# Reading a Binder Interface on an ORC1/DEAH AAA+ ATPase Domain

The target is the ORC1/DEAH AAA+ ATPase domain-containing protein.

Target sequence: MVATPTNVNLSGKAPLANVGLTLGALSGAMKRPAHLPGIVVLYGPSGLGKSTAATVATVQLQAYYVQAKSSWTRKAVYQSILKVMGIVPAKTIYEMEEQVAGQLAASRRPLIVDECDHLVAKGSIEIVRDIYEASGAAILLIGEEHLPASLSRWERIHNRVLEWVPAQYADMDDARALRDLYCDRVAVADDLLAHIHGGSKGVARRICVNLERAQQAGLELGRKEIGLAAWGKRDLYTGDAPVRTR

Starting binder sequence: RRISFGGRLADLIIKALSADPDKPTPATATIARIREEIDTKSISDLASILLEAVENGEFPGLGSPPFDFEDDDDLKFVVVEFVEVLVVVFSLR

Structure prediction before any mutation:
Amino acid sequence: MVATPTNVNLSGKAPLANVGLTLGALSGAMKRPAHLPGIVVLYGPSGLGKSTAATVATVQLQAYYVQAKSSWTRKAVYQSILKVMGIVPAKTIYEMEEQVAGQLAASRRPLIVDECDHLVAKGSIEIVRDIYEASGAAILLIGEEHLPASLSRWERIHNRVLEWVPAQYADMDDARALRDLYCDRVAVADDLLAHIHGGSKGVARRICVNLERAQQAGLELGRKEIGLAAWGKRDLYTGDAPVRTR
Amino acid sequence: RRISFGGRLADLIIKALSADPDKPTPATATIARIREEIDTKSISDLASILLEAVENGEFPGLGSPPFDFEDDDDLKFVVVEFVEVLVVVFSLR
Repeated sequence: MVATPTNVNLSGKAPLANVGLTLGALSGAMKRPAHLPGIVVLYGPSGLGKSTAATVATVQLQAYYVQAKSSWTRKAVYQSILKVMGIVPAKTIYEMEEQVAGQLAASRRPLIVDECDHLVAKGSIEIVRDIYEASGAAILLIGEEHLPASLSRWERIHNRVLEWVPAQYADMDDARALRDLYCDRVAVADDLLAHIHGGSKGVARRICVNLERAQQAGLELGRKEIGLAAWGKRDLYTGDAPVRTR
Repeated sequence: RRISFGGRLADLIIKALSADPDKPTPATATIARIREEIDTKSISDLASILLEAVENGEFPGLGSPPFDFEDDDDLKFVVVEFVEVLVVVFSLR
């Protein structure tokens, strides 16, 4: 009742690029022709919103999501997946694999393995290949920038990758979406937003911190809007410890 | 922050979004209110709506493991993350 049709109300809530890329890739793997492989790899430096993209993808595609730990044994991989499926684990690895693969095949839900660098480091990543072969499920693997290089040793997994998705740095559309999500007290003008984006180097986490700093500066100045002129010569958050000047 | 609640949080959201329309709950009412106000409220304001529901016992998935409270800031962090995900999910629909 409150929105106009031409306003579409969608303009203030546009999806972040990495959310869209992740959803498109994993959805594409779920709908893939039978002769194509079904593993998708999302990789990149921390702070680019990979965790948010994974969580949104889990909700939207009703995925089973696990986050790998450096302490996981081969048995723990299966047990953790079965726990998120709500299935009591069988006693042997063989039986647990049948449980995981059976559930993935029956539900047609994808599997998301976050921080899979830990599995690659321990050689446990072969379990993911085993699950893929037994289920035919679409699987999203998520890791840091070096994940593709680490996976290159594991040709049986590497040959099952349909799509490599490098996590993107935030562009100005992402910066506008982040402003729309978080700036409720003080409007951040477009010129200050561009300054924040450039100084943040497109790192979404840094953009968020700097948007909060911009709002705080506006409150301190008693303004409902803050632009670049009012921001002045204030420093931006860089993600690094401050340089000691005293 | 790197609190590892993503998948468990997603499961709770899935349950709330998949609720049987013939069996409404206070949790589904809270989600419906958030959806109704999403275009006019900030993340912080929407999180306050959810936090109020949790404090009133109207959202039983929050306040039990792994979302039980040792620290009020941990609950607020989880509630904010919940709302962030909801806002993005609803924007895709």

The structures here are computed models, and every verdict on binding comes from computed scoring of the interface, not from experiment.

## A10V + E84P

A10 sits on the binder's first helix, against the target's T58. E84 is on the last helix, where it hydrogen-bonds to the target's Y182 and lies against it. This mutant makes residue 10 a valine and residue 84 a proline. Can you tell me, please, whether predicted binding to the target gets worse or better?

Worse, most likely. The running best stays the starting design. The model finds no dependable placement for the mutant, so its new contacts can't be read. A likely reason is the proline, which tends to disrupt a helix, but the two swaps are not tested apart.

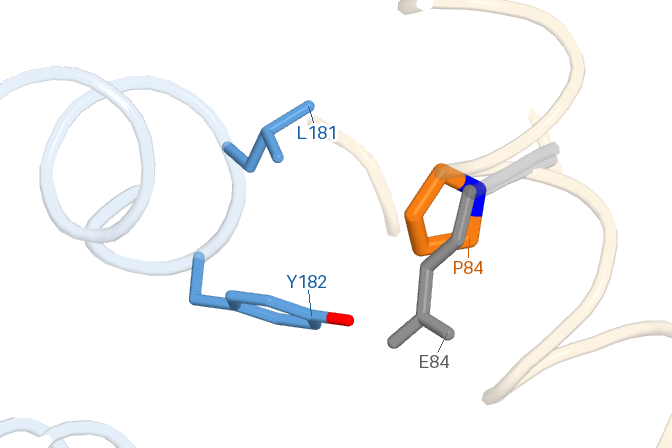
E84P in close-up, with the old side chain in gray, the new one in orange and the target's L181 and Y182 in blue. Throughout, dashed lines are the polar contacts of just the one model drawn; the text follows the consensus of the predictions, so the two can differ.

## I43V

I43, on the binder's third helix, makes nonpolar contact with the target's L181 and Y182. The swap trims it to valine and changes nothing else. Could you say whether the binder is predicted to attach to the target better than before?

No, about as before, so I43 stays in the running best. V43 still rests against L181 and Y182, and its backbone hydrogen-bonds with the backbone of L181. The binder's R8 also no longer sits close to the target's K83, a like charge. Valine is probably tolerated because it is only slightly smaller and just as nonpolar.

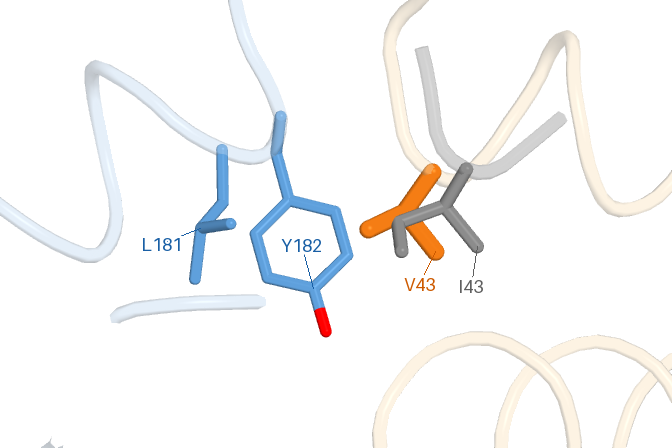
I43V beside the target's L181 and Y182.

## V88I + S91R

Both positions are on the binder's last helix. V88 nestles against the target's V19 and V56, while S91 only grazes K13 and P15. The mutant has isoleucine at 88 and arginine at 91. In which direction does the pair push predicted binding?

Upward. Both swaps enter the running best. The binder shifts on the target: I88 now meets P15, V56 and L181, and R91 lightly touches D180 and L181. Elsewhere, the binder's D11 gains a salt bridge with the target's R109 and F82 gains contact with T55, while A10 and I13 lose their contacts with T58 and V59. The larger nonpolar side chain at 88 probably helps, though the pair shares the credit.

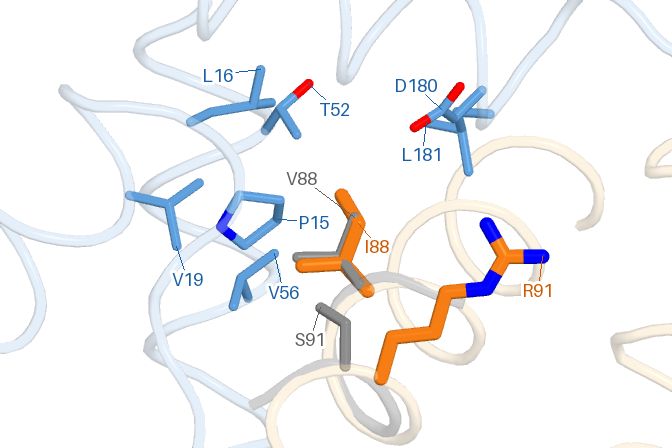
V88I and S91R, with the target's P15, L16, V19, T52, V56, D180 and L181.

## S4V + D11Q + I43L + L86I

In the running best, S4 lies against the target's K83, D11 forms a salt bridge with R109, I43 lightly meets L181 and D184, and L86 has no steady target contact. All four change in this mutant. Would you classify it as predicted affinity-enhancing, affinity-reducing or neutral?

Affinity-reducing, by prediction, and none of the four is kept. V4 has no steady contact. Q11 hydrogen-bonds to R109 and to the backbone of the target's A63, L43 rests on Y182, and I86 still touches nothing steadily. One likely cost is charge: glutamine is neutral, so it can't keep the salt bridge with R109. The other swaps may contribute too.

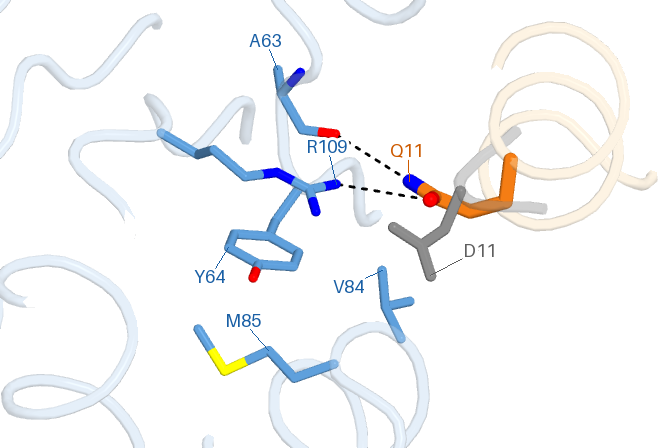
D11Q, with the target's A63, Y64, V84, M85 and R109.

## V89Y

V89, on the last helix, sits against the target's V59. This lone swap replaces it with tyrosine, a much larger aromatic residue with a hydroxyl group. Can you tell me whether predicted binding gets worse or better?

Worse, most likely, so V89 remains. The contacts alone don't show why: Y89 still meets V59 and adds Q60. Perhaps the bulkier side chain suits this nonpolar spot less well than compact valine does. Since nothing else changes, the predicted loss belongs to this swap.

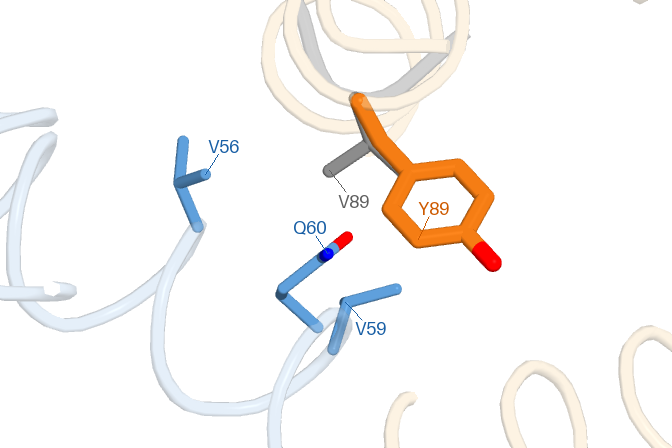
V89Y against the target's V56, V59 and Q60.

## R8I + S18A + L92R

On the first helix, R8 hydrogen-bonds to the backbone of the target's V84 and lies against that residue, and S18 hydrogen-bonds to Q62. On the last helix, L92 rests on A14. The mutant carries isoleucine, alanine and arginine at these positions. Is it predicted to attach better than before?

No, it is expected to attach less well, and the running best is unchanged. The mutant has no reliable modelled placement, so the fate of each contact is unknown. Isoleucine and alanine have no side-chain group that can hydrogen-bond, which may explain part of the loss. The trio can't be untangled.

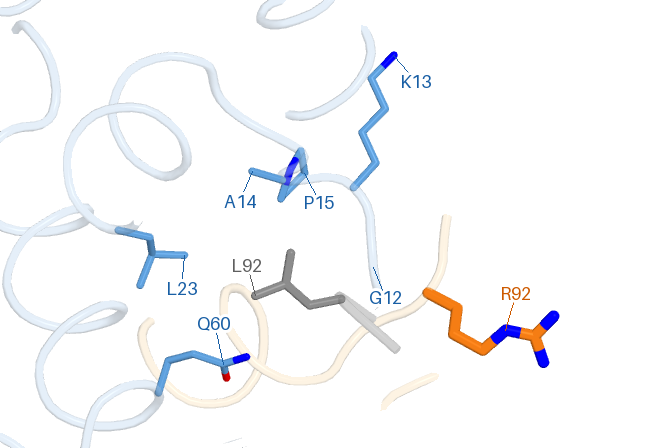
L92R laid onto the earlier design's pose, near the target's G12, K13, A14, P15, L23 and Q60.

## S4D

S4 lies in the loop at the start of the binder, against the target's K83. Aspartate replaces it, and nothing else moves from the running best. In which direction does this push predicted binding?

Upward, and D4 joins the running best. The new residue touches K83 and V84 only lightly, so the gain doesn't come from a larger contact. The likelier reason is charge: aspartate is negative and K83 is positive. This swap is tested alone, so the predicted gain is its own.

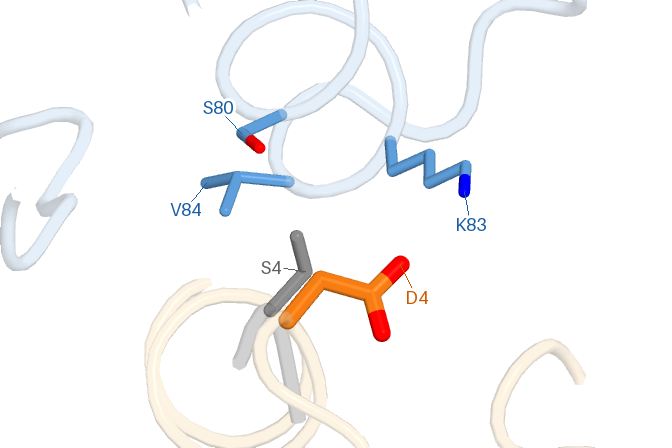
S4D near the target's S80, K83 and V84.

## I14K + S42A + E84D

I14, on the first helix, fits against the target's T58, V59 and Q62. S42, in a loop, brushes D184. E84 hydrogen-bonds to Y182 and lies against it. Lysine, alanine and aspartate take their places. How would you classify this mutant by predicted affinity?

Strongly affinity-reducing, according to the model. The running best keeps I14, S42 and E84. No trustworthy pose emerges, so there are no new contacts to interpret. Lysine at 14 is a plausible culprit, because it puts a positive charge where a nonpolar side chain met V59, but the other two swaps can't be cleared.

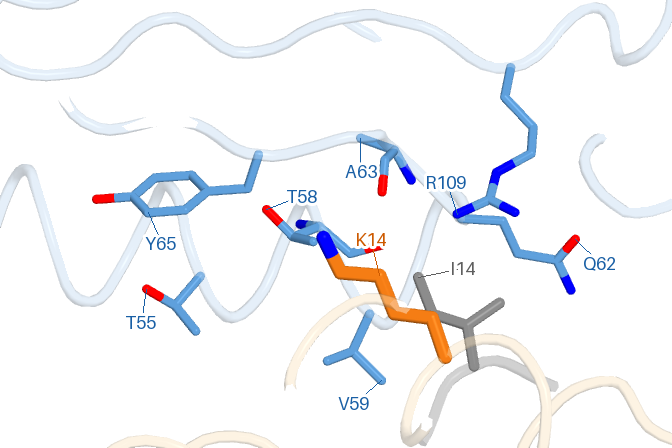
I14K laid onto the earlier design's pose, near the target's T55, T58, V59, Q62, A63, Y65 and R109.

## F82H + L92P

Both residues belong to the last helix. F82 lies against the target's T55, and L92 against P15. The mutant puts histidine at 82 and proline at 92. Does predicted binding get worse or better?

Much worse, most likely, and neither swap is kept. Again the model settles on no dependable placement. Proline fits poorly within a helix, which may be part of the trouble, though histidine is also more polar than the phenylalanine it replaces.

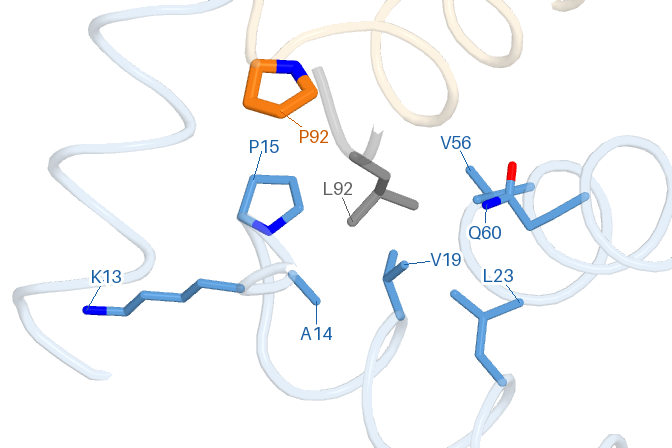
L92P laid onto the earlier design's pose, near the target's K13, A14, P15, V19, L23, V56 and Q60.

## D4S + D11N + E81A + L92H

D4 lightly touches the target's K83 and V84, D11 holds its salt bridge with R109, E81 hydrogen-bonds to T55, and L92 rests on P15. All four are replaced at once. Would this mutant be expected to attach better than the running best?

No, far less well, so all four original residues stay. The pose is too uncertain to show what replaces the old contacts. Three of the swaps remove a negative charge, including the one paired with R109, and that is a reasonable partial explanation. The share of each swap is unknown.

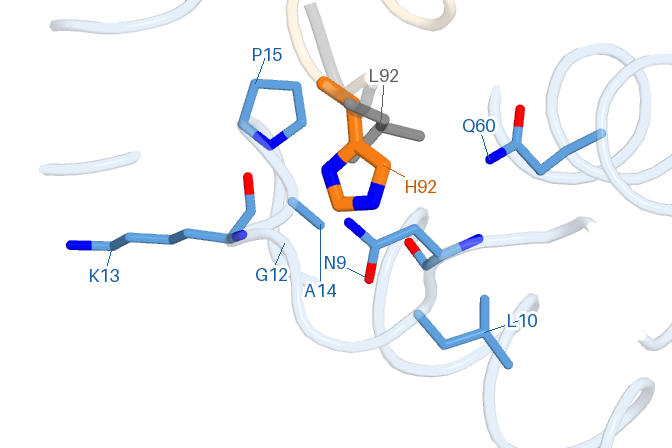
L92H laid onto the earlier design's pose, near the target's N9, L10, G12, K13, A14, P15 and Q60.

## I3T + D11Y

I3, in the opening loop, has no steady target contact. D11 forms the salt bridge with the target's R109. Threonine and tyrosine replace them. Which way does predicted binding go?

Downward, and by a large margin. The running best keeps I3 and D11. T3 now brushes Q67 and K69, Y11 only grazes V84, and the binder's D4 gains a salt bridge with K83. That gain evidently doesn't rescue the mutant. Tyrosine lacks the negative charge that pairs with R109, which probably matters, though I3T may also play a part.

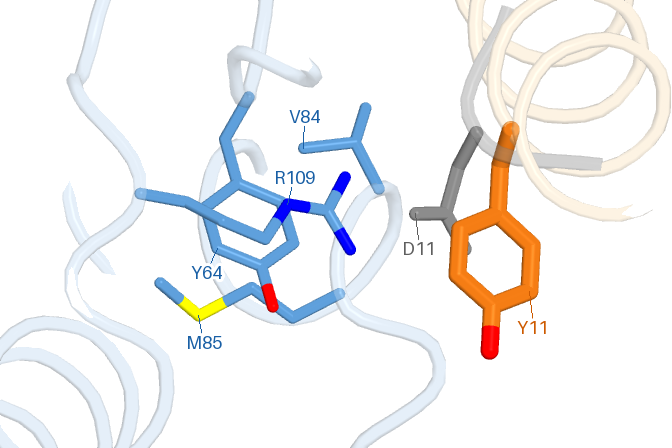
D11Y, with the target's Y64, V84, M85 and R109.

## F82Y + V85E + R93Y

F82 lies against the target's T55, and V85 meets T55, V56 and V59 from the same helix. R93, near the end of the chain, hydrogen-bonds to Q60. The mutant carries tyrosine, glutamate and tyrosine. Is it predicted to be affinity-enhancing, affinity-reducing or neutral?

Affinity-reducing, and severely so in the prediction. Nothing is carried forward. The model can't place this mutant with confidence. The likeliest problem is V85E, which sets a charged side chain where valine met the nonpolar V56 and V59, but three swaps arrive together.

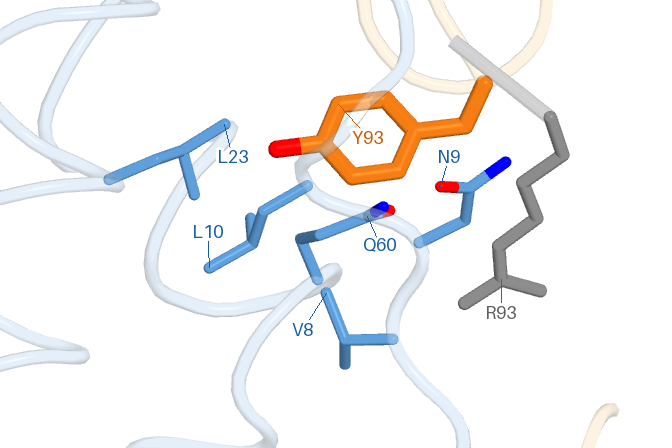
R93Y laid onto the earlier design's pose, near the target's V8, N9, L10, L23 and Q60.

## E84Q + R91L

E84 hydrogen-bonds to the target's Y182 and lies against it, while R91 lightly touches D180 and L181. Glutamine and leucine replace them. Can you say whether predicted binding gets worse or better?

Far worse, most likely, and the running best keeps both old residues. Q84 retains the hydrogen bond to Y182 but loses the closer packing. L91 now lies against K13, and the binder's L92 gains contact with Q60. These modest changes don't account for so large a predicted drop.

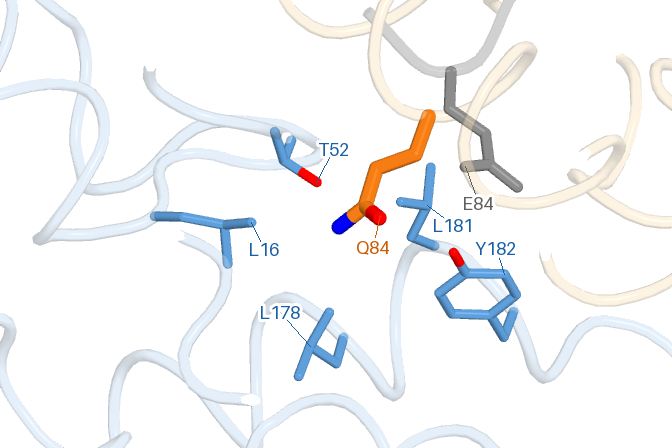
E84Q, with the target's L16, T52, L178, L181 and Y182.

## D4N + G6S + R91Y + L92I

D4 lightly touches the target's K83 and V84, G6 has no steady contact, R91 grazes D180 and L181, and L92 rests on P15. The mutant changes all four. Is it predicted to attach better than before?

Yes, better, and all four swaps move into the running best. N4 makes light contact with V66, Q67, W72, S80 and V84. S6 still touches nothing steadily, Y91 brushes P15, and I92 keeps its place on P15. The binder's V89 loses contact with V56. Asparagine is polar without being charged, which may suit these mixed surroundings, but the four share the credit.

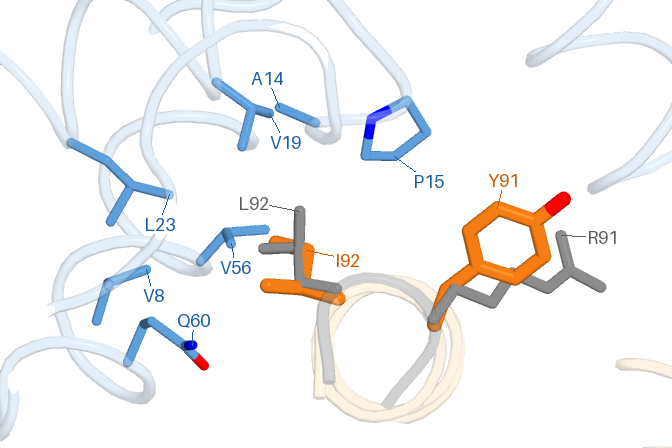
R91Y and L92I, with the target's V8, A14, P15, V19, L23, V56 and Q60.

## E58D + E84A + I92L

E58, in a loop, has no steady target contact. E84 lies against the target's Y182, and I92 against P15. Aspartate, alanine and leucine replace them. In which direction is binding predicted to move?

Upward, and the running best takes all three. The pose shifts. D58 still lacks steady contact, A84 stays against Y182, and L92 spreads light contacts over A14, P15, L23, V56 and Q60. Elsewhere, the binder's S6 reaches Y65 and E81 hydrogen-bonds to T52. Leucine's broader reach among mostly nonpolar neighbors may help, but no single swap can claim the gain.

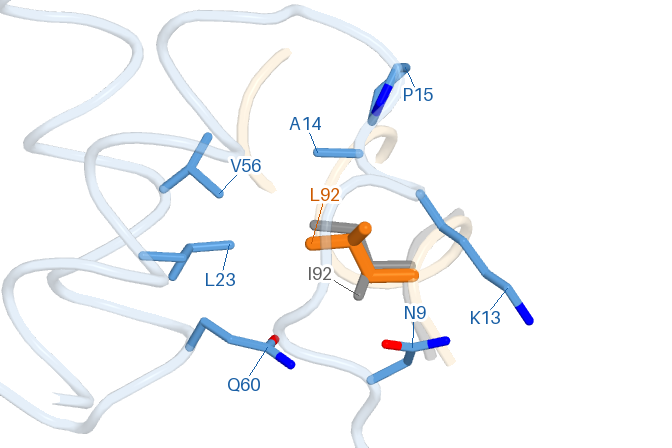
I92L, with the target's N9, K13, A14, P15, L23, V56 and Q60.

## R35L + L92H

R35, on the second helix, has no steady target contact. L92 has light contacts with the target's A14, P15, L23, V56 and Q60. The mutant has leucine at 35 and histidine at 92. How would you classify its predicted effect on affinity?

Strongly affinity-reducing, so neither swap is kept. The pose shifts, L35 still touches nothing steadily, and H92 only grazes N7. The binder's F90 gains contact with P5, but N4 loses its hydrogen bond to the backbone of Q67, and R8 loses its contacts with V84. Histidine's greater polarity probably suits L92's old surroundings poorly, though R35L can't be ruled out.

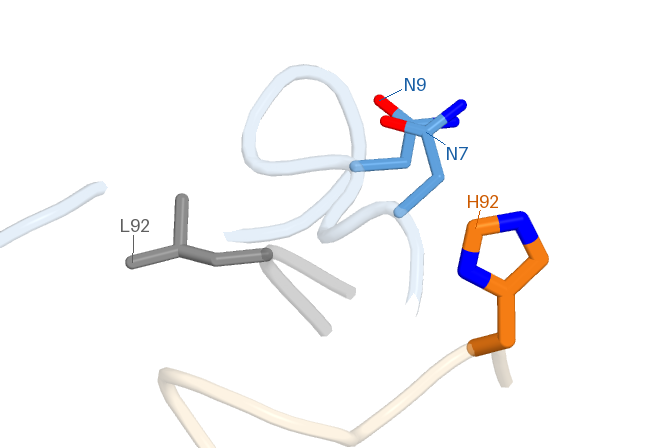
L92H, with the old binder laid onto the new pose, near the target's N7 and N9.

## The best design

The best design overall is the E58D + E84A + I92L mutant. It differs from the start by S4N, G6S, E58D, E84A, V88I and S91Y, and is predicted to bind far better.

Final binder sequence: RRINFSGRLADLIIKALSADPDKPTPATATIARIREEIDTKSISDLASILLEAVENGDFPGLGSPPFDFEDDDDLKFVVVEFVAVLVIVFYLR

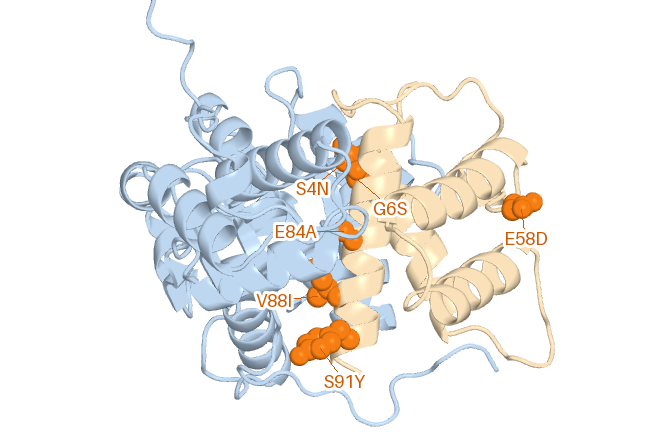
The whole final complex, with the target in pale blue, the binder in pale orange and the side chains that differ from the start as orange spheres.

## What this target wants from a binder

The predictions favor a last helix with a nonpolar face. In the final model, F82, V85, V87, I88, V89 and L92 lie along the target's P15, T55, V56, V59 and L181. Position 89 favors compact valine over tyrosine, a result from a swap tested alone. Position 92 favors leucine or isoleucine; arginine, proline and histidine all appear in losing mutants, though always in company.

On the first helix, the predictions favor aspartate at 11, facing R109. Glutamine, asparagine and tyrosine there all accompany losses. I14 fills a largely nonpolar spot near V59, where lysine looks risky. R8 is worth keeping for its hydrogen bond to the backbone of V84.

Position 4 favors a polar side chain: aspartate helps on its own and asparagine as part of a group, while valine appears in a losing one. Position 43 accepts isoleucine or valine about equally.

Position 84 is less settled. Alanine comes with a gain, and proline, aspartate and glutamine with losses, but none is tested alone. The safest reading is to avoid proline within the last helix, avoid charge in its nonpolar face, and keep the acid that pairs with R109.